# Side-chain chemistry at a minibinder interface with a DUF362 protein

A surface that mixes exposed hydrocarbon with charge is a difficult one to cover. A binder must shield the nonpolar side chains from water while leaving the neighbouring polar groups either solvated or paired. The site considered here, on a DUF362 domain-containing protein from the TACK group of archaea, poses this problem across a set of loops and short helical stretches. All structures and binding outcomes here are computational predictions, not measurements.

Target sequence: MFGLPKSVVAIVKGDGLRRMTVEALALIKAQEAVSPHDRVLIKPNYVLAKPPESGVTTDPRVVEGVIDFLQGHGVRDITVGEGGVYADTADEAFKRFGLTEMAAERGVRLVNLNLDRLVEVEVPEALELHRVKIARTAIDSTCIVSVPKLKVHKIAGVTLGMKNLMGTIMPKGIMHRHIHEKLVDLTRLLKPRITAIDGSYGCERDEISGQPVPMGIVIASRDVVSADAVGAAVMGIDPSSVRHVSLAHDLGLGVGVLDEIEVVGAPIDEVMRRFRQPSWVSRTFRISRWI

Starting minibinder, 85 residues in five helices: MSIEKFREILREAVKKGVIDDLIDLYNFVVYALNDDKKIEILNKRFESKDDDEQFEIILEILDEFGEDVKEKVYKELKKRLKILE

This is the structural model for those sequences.
Amino acid sequence: MFGLPKSVVAIVKGDGLRRMTVEALALIKAQEAVSPHDRVLIKPNYVLAKPPESGVTTDPRVVEGVIDFLQGHGVRDITVGEGGVYADTADEAFKRFGLTEMAAERGVRLVNLNLDRLVEVEVPEALELHRVKIARTAIDSTCIVSVPKLKVHKIAGVTLGMKNLMGTIMPKGIMHRHIHEKLVDLTRLLKPRITAIDGSYGCERDEISGQPVPMGIVIASRDVVSADAVGAAVMGIDPSSVRHVSLAHDLGLGVGVLDEIEVVGAPIDEVMRRFRQPSWVSRTFRISRWI
Amino acid sequence: MSIEKFREILREAVKKGVIDDLIDLYNFVVYALNDDKKIEILNKRFESKDDDEQFEIILEILDEFGEDVKEKVYKELKKRLKILE
Repeated sequence: MFGLPKSVVAIVKGDGLRRMTVEALALIKAQEAVSPHDRVLIKPNYVLAKPPESGVTTDPRVVEGVIDFLQGHGVRDITVGEGGVYADTADEAFKRFGLTEMAAERGVRLVNLNLDRLVEVEVPEALELHRVKIARTAIDSTCIVSVPKLKVHKIAGVTLGMKNLMGTIMPKGIMHRHIHEKLVDLTRLLKPRITAIDGSYGCERDEISGQPVPMGIVIASRDVVSADAVGAAVMGIDPSSVRHVSLAHDLGLGVGVLDEIEVVGAPIDEVMRRFRQPSWVSRTFRISRWI
Repeated sequence: MSIEKFREILREAVKKGVIDDLIDLYNFVVYALNDDKKIEILNKRFESKDDDEQFEIILEILDEFGEDVKEKVYKELKKRLKILE
């Protein structure tokens, strides 16, 4: 590459997730993507209330690191929100992972997005997701920080920064048909400014029922498409094969081609592990014939 | 709970968009199982199966692992339908 890279992604390796997160955010100059007046929504992946060592859920220390960084740069209006599989999954996870106490101590709000007020939004120029019901807290925020777990996915190929945004909508299943186009539409609507991928453990074989892969990394970017491209590569998945990444790149939503991304911190080849893909994939999107 | 009553709530959930596909149902069941060994049994049975077979496996799992799992899924589907009203 003879020109300047279009995007920066940090990979930080180590054992101190909270400090590693602050370091990763500093390396990408994340303070330039946020202002003290932003209303920030931090969206971890608490699809289930499984412990983070399962590889399924975001380690709360990564969330704490994001909060440390934001508060250290003067951001005061911070919410952590999630809408997992069940209506009360987020509340269960917040309690089990100590976020209830941490949020009270830090002056941070917790919101269960599944129980939030839903606002129906028309998505202008949508590829496939023309209308969607979104939690009010998500649509009213001025800055979204996506904090996904490093894991594969049965339909989307990966669950990373873009896919993680599905926790903001209800019902979530509408995303499955044409998922790649709908993830691009949702990302364009929500425009996350910061992505921090928890790679302390990853998850192979399945996004909710797979096996943990100890990775010991945090991946961060101000470009969600770039974060996801690097996240895929770290799992041994060609980013060009992750259609929502390549589509987002082709549409100018972000940089999804590794040759155009500057990776700082640890190089991809130092941390990469080949994740096993799901051994089964449902190919039906119509359940009604069985009911 | 009878399988017929469970199928009835599934029909309503499909009609209202709470359940759009087998993956939605799988996720609801995995959450209700809340047990790595039971989930592993489900996953092993799913391997190399088509979607018709996978749906039947879900129904078998719901019967095999007791009424509390089926009831938990049922209650959640009712909750989601109420949220969307």

Each step mutates the running best and is compared with it. All mutations are in the binder.

## Step 1: I39T

Binder I39, in helix 3, rests against S209 in a target loop. With threonine in its place, the modelled interaction gets much weaker, and the starting design is kept.

T39 hardly reaches S209, and binder Y31 loses its hold on target T89. The smaller, polar side chain may support this part of the binder less well, an inference consistent with changes beyond the mutated position.

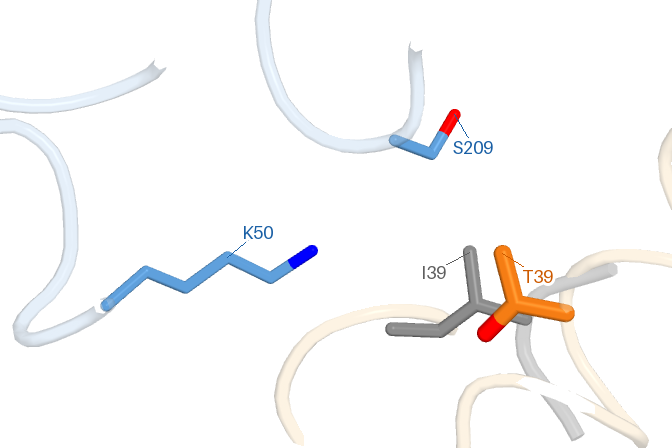
I39T near target K50 and S209, with the old side chain in gray, the new one in orange and target residues in blue. The close-ups each come from a single predicted structure, whose polar contacts are dashed; the description keeps to bonds found in a majority of the models.

## Step 2: R11V

In binder helix 1, R11 lies against target I291. Valine is predicted to be tolerated, with no real gain, and is not adopted.

V11 keeps the I291 contact. This suggests that arginine contributes through its hydrocarbon stem and that its charge is dispensable.

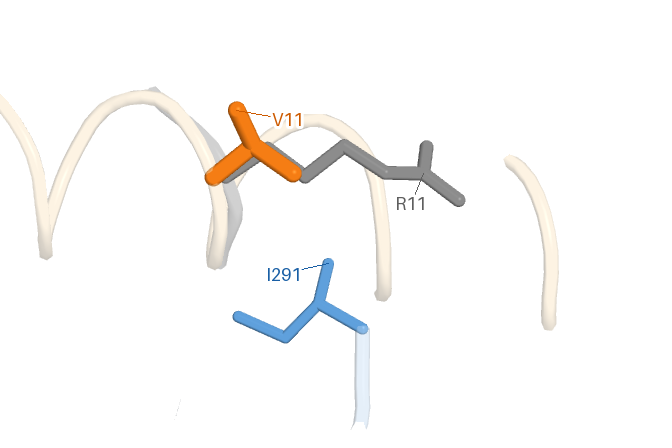
R11V beside target I291.

## Step 3: V73A

Binder V73, in helix 5, only grazes target Y86. Trimming it to alanine weakens the modelled interaction, so valine stays.

A73 grazes Y86 too, and direct contacts therefore do not explain the result. Binder F28 loses contact with target V85, which may reflect altered packing within the binder.

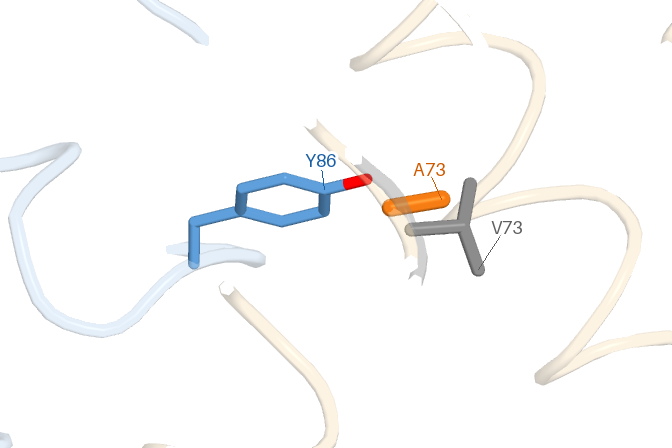
V73A near target Y86.

## Step 4: D20E

Binder D20, in the loop before helix 2, touches target G173 and hydrogen-bonds to the backbone of I174. Lengthening it to glutamate is predicted to be advantageous, and the variant becomes the running best.

E20 still touches G173 but gives up the hydrogen bond, while binder K79 gains contact with target A87. The longer acid may sit more comfortably at the start of the target helix, although the contacts offer no clear explanation.

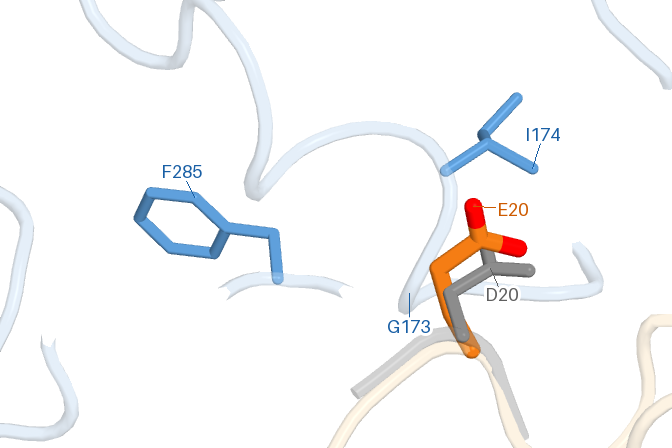
D20E with target G173, I174 and F285.

## Step 5: F46Y and D51L

Binder F46, in helix 3, lies against target W280. Binder D51, in helix 4, hydrogen-bonds to target S282 and to the backbone of R283 and T284. The modelled interaction gets weaker with the two mutations, and neither is kept.

Y46 preserves the W280 contact, whereas L51 meets target R283 and F285 without the hydrogen bonds. Leucine cannot satisfy a loop's polar groups, which is a plausible cause, but the tyrosine may also contribute.

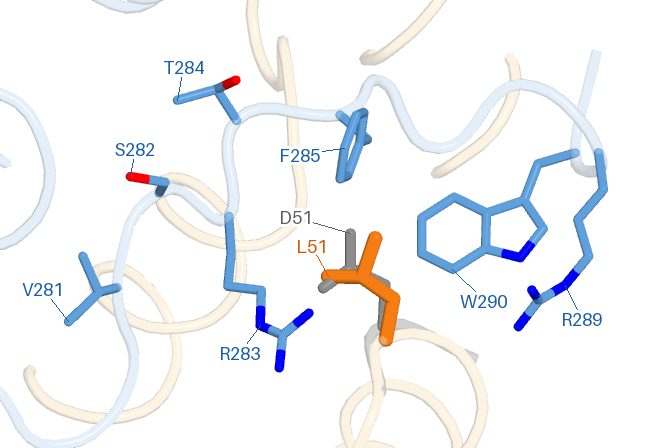
D51L against target residues V281 to F285, R289 and W290.

## Step 6: V14R

Binder V14, in helix 1, contacts target I287 and I291. Arginine here leaves the modelled interaction essentially unchanged and is not carried forward.

R14 reaches the same isoleucines. The position probably lies near enough to solvent for the stem to pack while the charge stays hydrated.

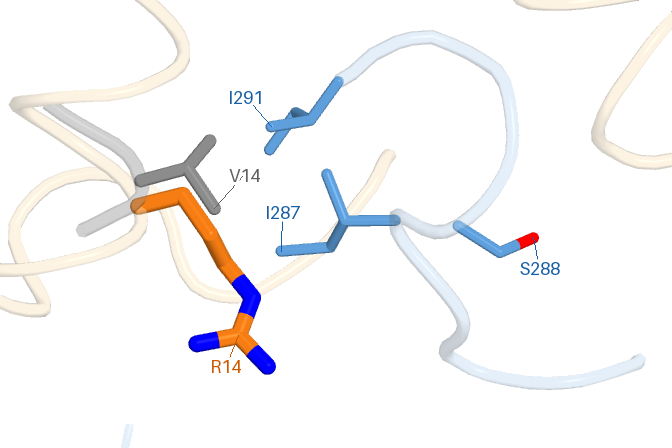
V14R with target I287, S288 and I291.

## Step 7: I23A and E76K

Binder I23, in helix 2, sits among target I155, H176 and S282. Binder E76, in helix 5, touches target Y86 and hydrogen-bonds to the backbone of A87, close to the like charge of D88. Together the mutations are predicted to be severely damaging, and the running best stands.

The variant has no reliable bound arrangement from which to read contacts. Alanine might leave a cavity, and lysine cannot accept a hydrogen bond, but the two effects cannot be separated.

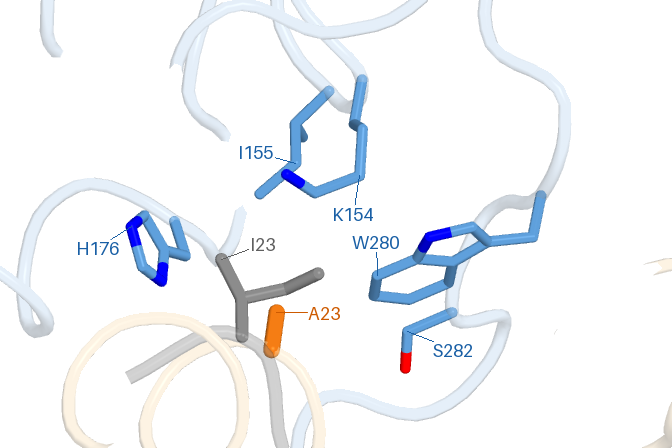
I23A, with the variant overlaid on the earlier design's pose, near target K154, I155, H176, W280 and S282.

## Step 8: R11K and Y31A

Binder R11 contacts target I291. Binder Y31, in helix 2, spreads over target L48, V85, Y86 and T89 and hydrogen-bonds to T89 and E92. The modelled interaction gets stronger, and both mutations enter the running best.

K11 retains I291, while A31 touches only Y86. Contacts alone do not explain a gain that comes with so much lost. Perhaps the tyrosine crowds the target loop, though neither mutation is tested alone.

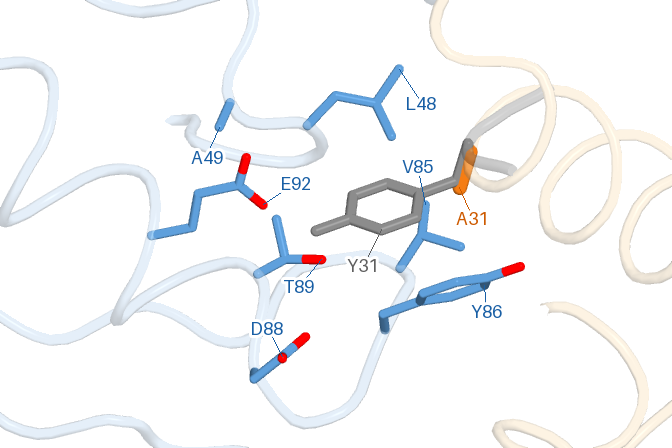
Y31A with target L48, A49, V85, Y86, D88, T89 and E92.

## Step 9: D21N

Binder D21, in the loop before helix 2, touches and hydrogen-bonds to target H176. Exchanging its acid for an amide is predicted to be highly damaging, so aspartate remains.

N21 turns to target F285, and binder I23 also loses H176. Binder G17 gains backbone hydrogen bonds to target G173 and I174. The loop appears to resettle, and in this sequence the new bonds seem not to repay the losses.

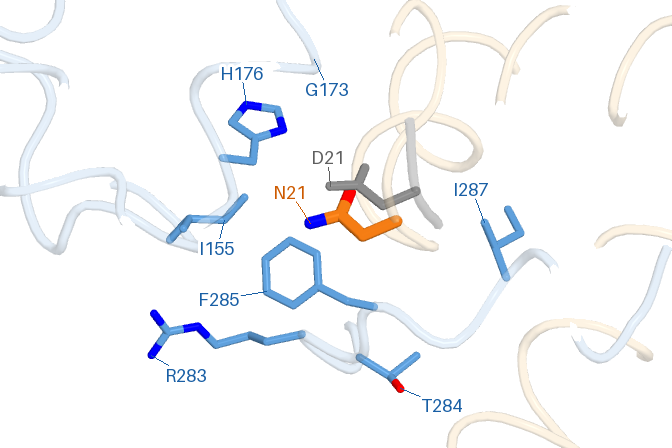
D21N among target I155, G173, H176, R283, T284, F285 and I287.

## Step 10: D21N and F55V

The same mutation of D21, the partner of target H176, now accompanies a change to binder F55, which reaches from helix 4 to target I287 and W290. The modelled interaction gets weaker, though less sharply than with D21N alone, and the pair is set aside.

N21 makes only glancing contacts, and binder D24 takes up a hydrogen bond to H176. V55 touches target F285 and W290 but no longer I287. The milder loss suggests that the cost of N21 depends on its surroundings.

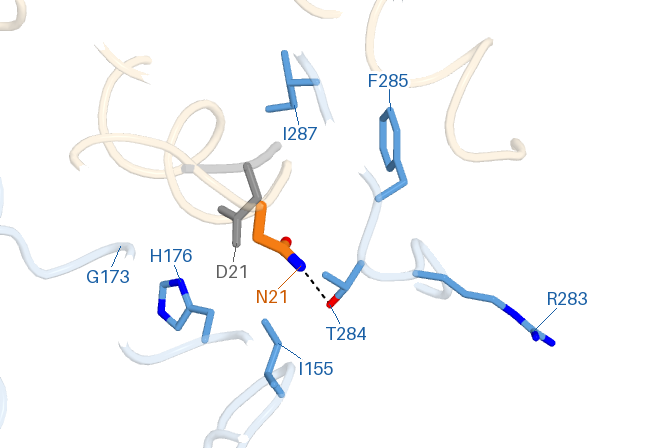
D21N in the double mutant, with target I155, G173, H176, R283, T284, F285 and I287.

## Step 11: V14S, D21N, N27E and R80Q

Binder V14 contacts target I287 and I291, and D21 bonds to target H176. In binder helix 2, N27 lies against target V85 and I208. In helix 5, R80 touches target M170 and hydrogen-bonds to the backbone of V85. The combination is predicted to be advantageous, and all four mutations pass into the running best.

S14 largely withdraws from the isoleucines, and N21 rests on target T284. E27 and Q80 keep their predecessors' contacts, although E27 lies near the like charge of target E207. Binder G17 again bonds to the backbone of target G173 and I174, and E20 now touches I174. The accompanying mutations may let the rearranged loop fit, but no single one can be credited.

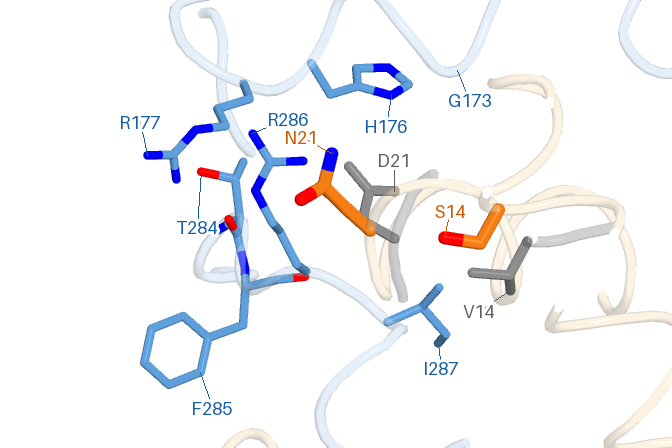
D21N and V14S with target G173, H176, R177 and T284 to I287.

## Step 12: R7E, F55L, E76R and L84H

Binder R7, in helix 1, hydrogen-bonds to the backbone of target W290, and F55 contacts target I287, W290 and I291. In binder helix 5, E76 engages target Y86 and A87, while L84 covers target M170 and P171. The predicted damage from this set is severe, and none of it is retained.

No dependable model of the complex emerges. Two charge reversals and changes to two hydrophobic contacts offer several possible causes. As in step 7, position 76 becomes basic, which is suggestive but not conclusive.

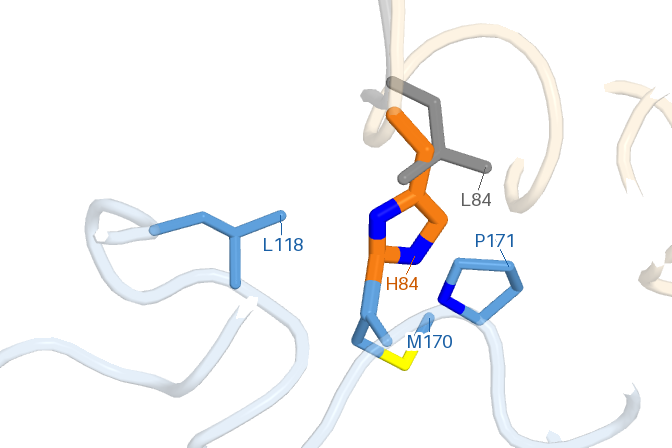
L84H near target L118, M170 and P171.

## Step 13: I23L

Binder I23 now contacts target K154, I155 and H176. Its isomer leucine is predicted to be tolerated, without improvement, so isoleucine stays.

L23 meets the same residues, implying that hydrophobic volume matters more here than the position of the branch.

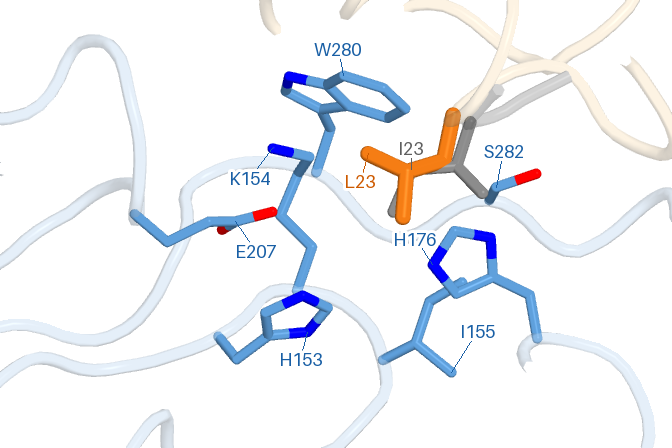
I23L with target H153, K154, I155, H176, E207, W280 and S282.

## Step 14: Y26N

Binder Y26, in helix 2, touches target K154, I208 and W280 and hydrogen-bonds to S209. The modelled interaction holds about steady with asparagine, and the running best is unchanged.

N26 keeps only the W280 contact. The tyrosine's other contacts apparently add little net benefit, perhaps because they barely repay the cost of displacing water.

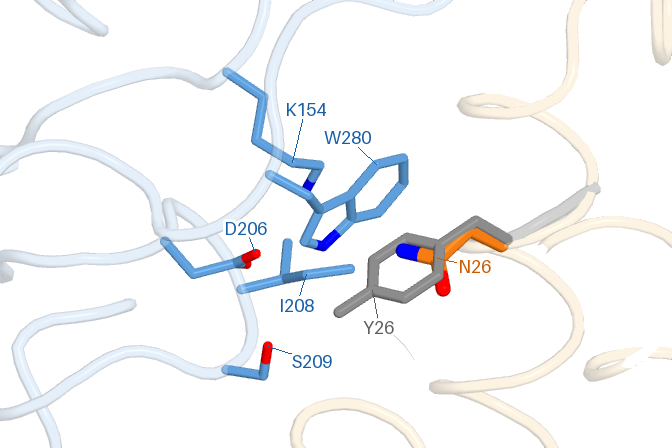
Y26N with target K154, D206, I208, S209 and W280.

## The resulting design

The best design overall comes from step 11 and carries R11K, V14S, D20E, D21N, N27E, Y31A and R80Q. Its modelled interaction is much stronger than that of the starting design, and its interface is predicted with confidence.

Final sequence: MSIEKFREILKEASKKGVIENLIDLYEFVVAALNDDKKIEILNKRFESKDDDEQFEIILEILDEFGEDVKEKVYKELKKQLKILE

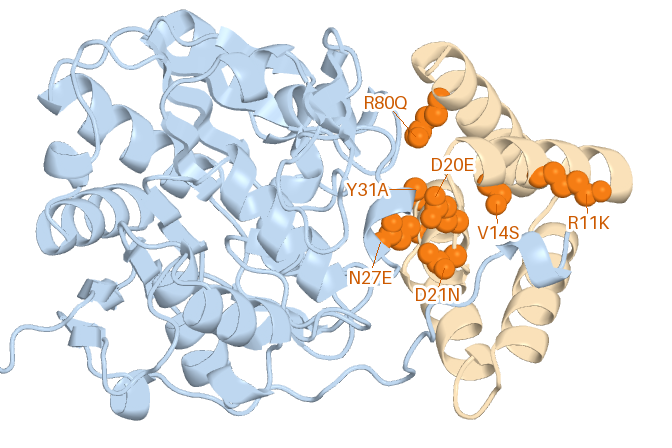
The whole final complex, with the target in pale blue, the binder in pale orange and side chains that differ from the start as orange spheres.

## What the target asks of a binder

The predictions favor hydrophobic cover for target I287, W290 and I291, supplied by binder L10, I19, L22, L25 and F55. Binder F46 covers target W280, F28 meets V85 and Y86, and L84 meets M170 and P171. These assignments rest mainly on modelled contacts. Position 23 accepts isoleucine or leucine against target I155 and H176.

Among polar positions, the predictions favor glutamate over aspartate at binder 20. The best design also keeps D51 by target R283, D52 by R289, D36 by K50, R7 by the W290 backbone and E76 by the A87 backbone. Binder positions 11, 14 and 26 are permissive, and alanine suffices at 31 alongside K11.

The predictions argue against threonine at 39, alanine at 73 and D21N alone, although N21 is accommodated together with S14, E27 and Q80. Leucine at 51, alanine at 23 and a base at 76 merit caution, since each appears only in combinations predicted to weaken binding.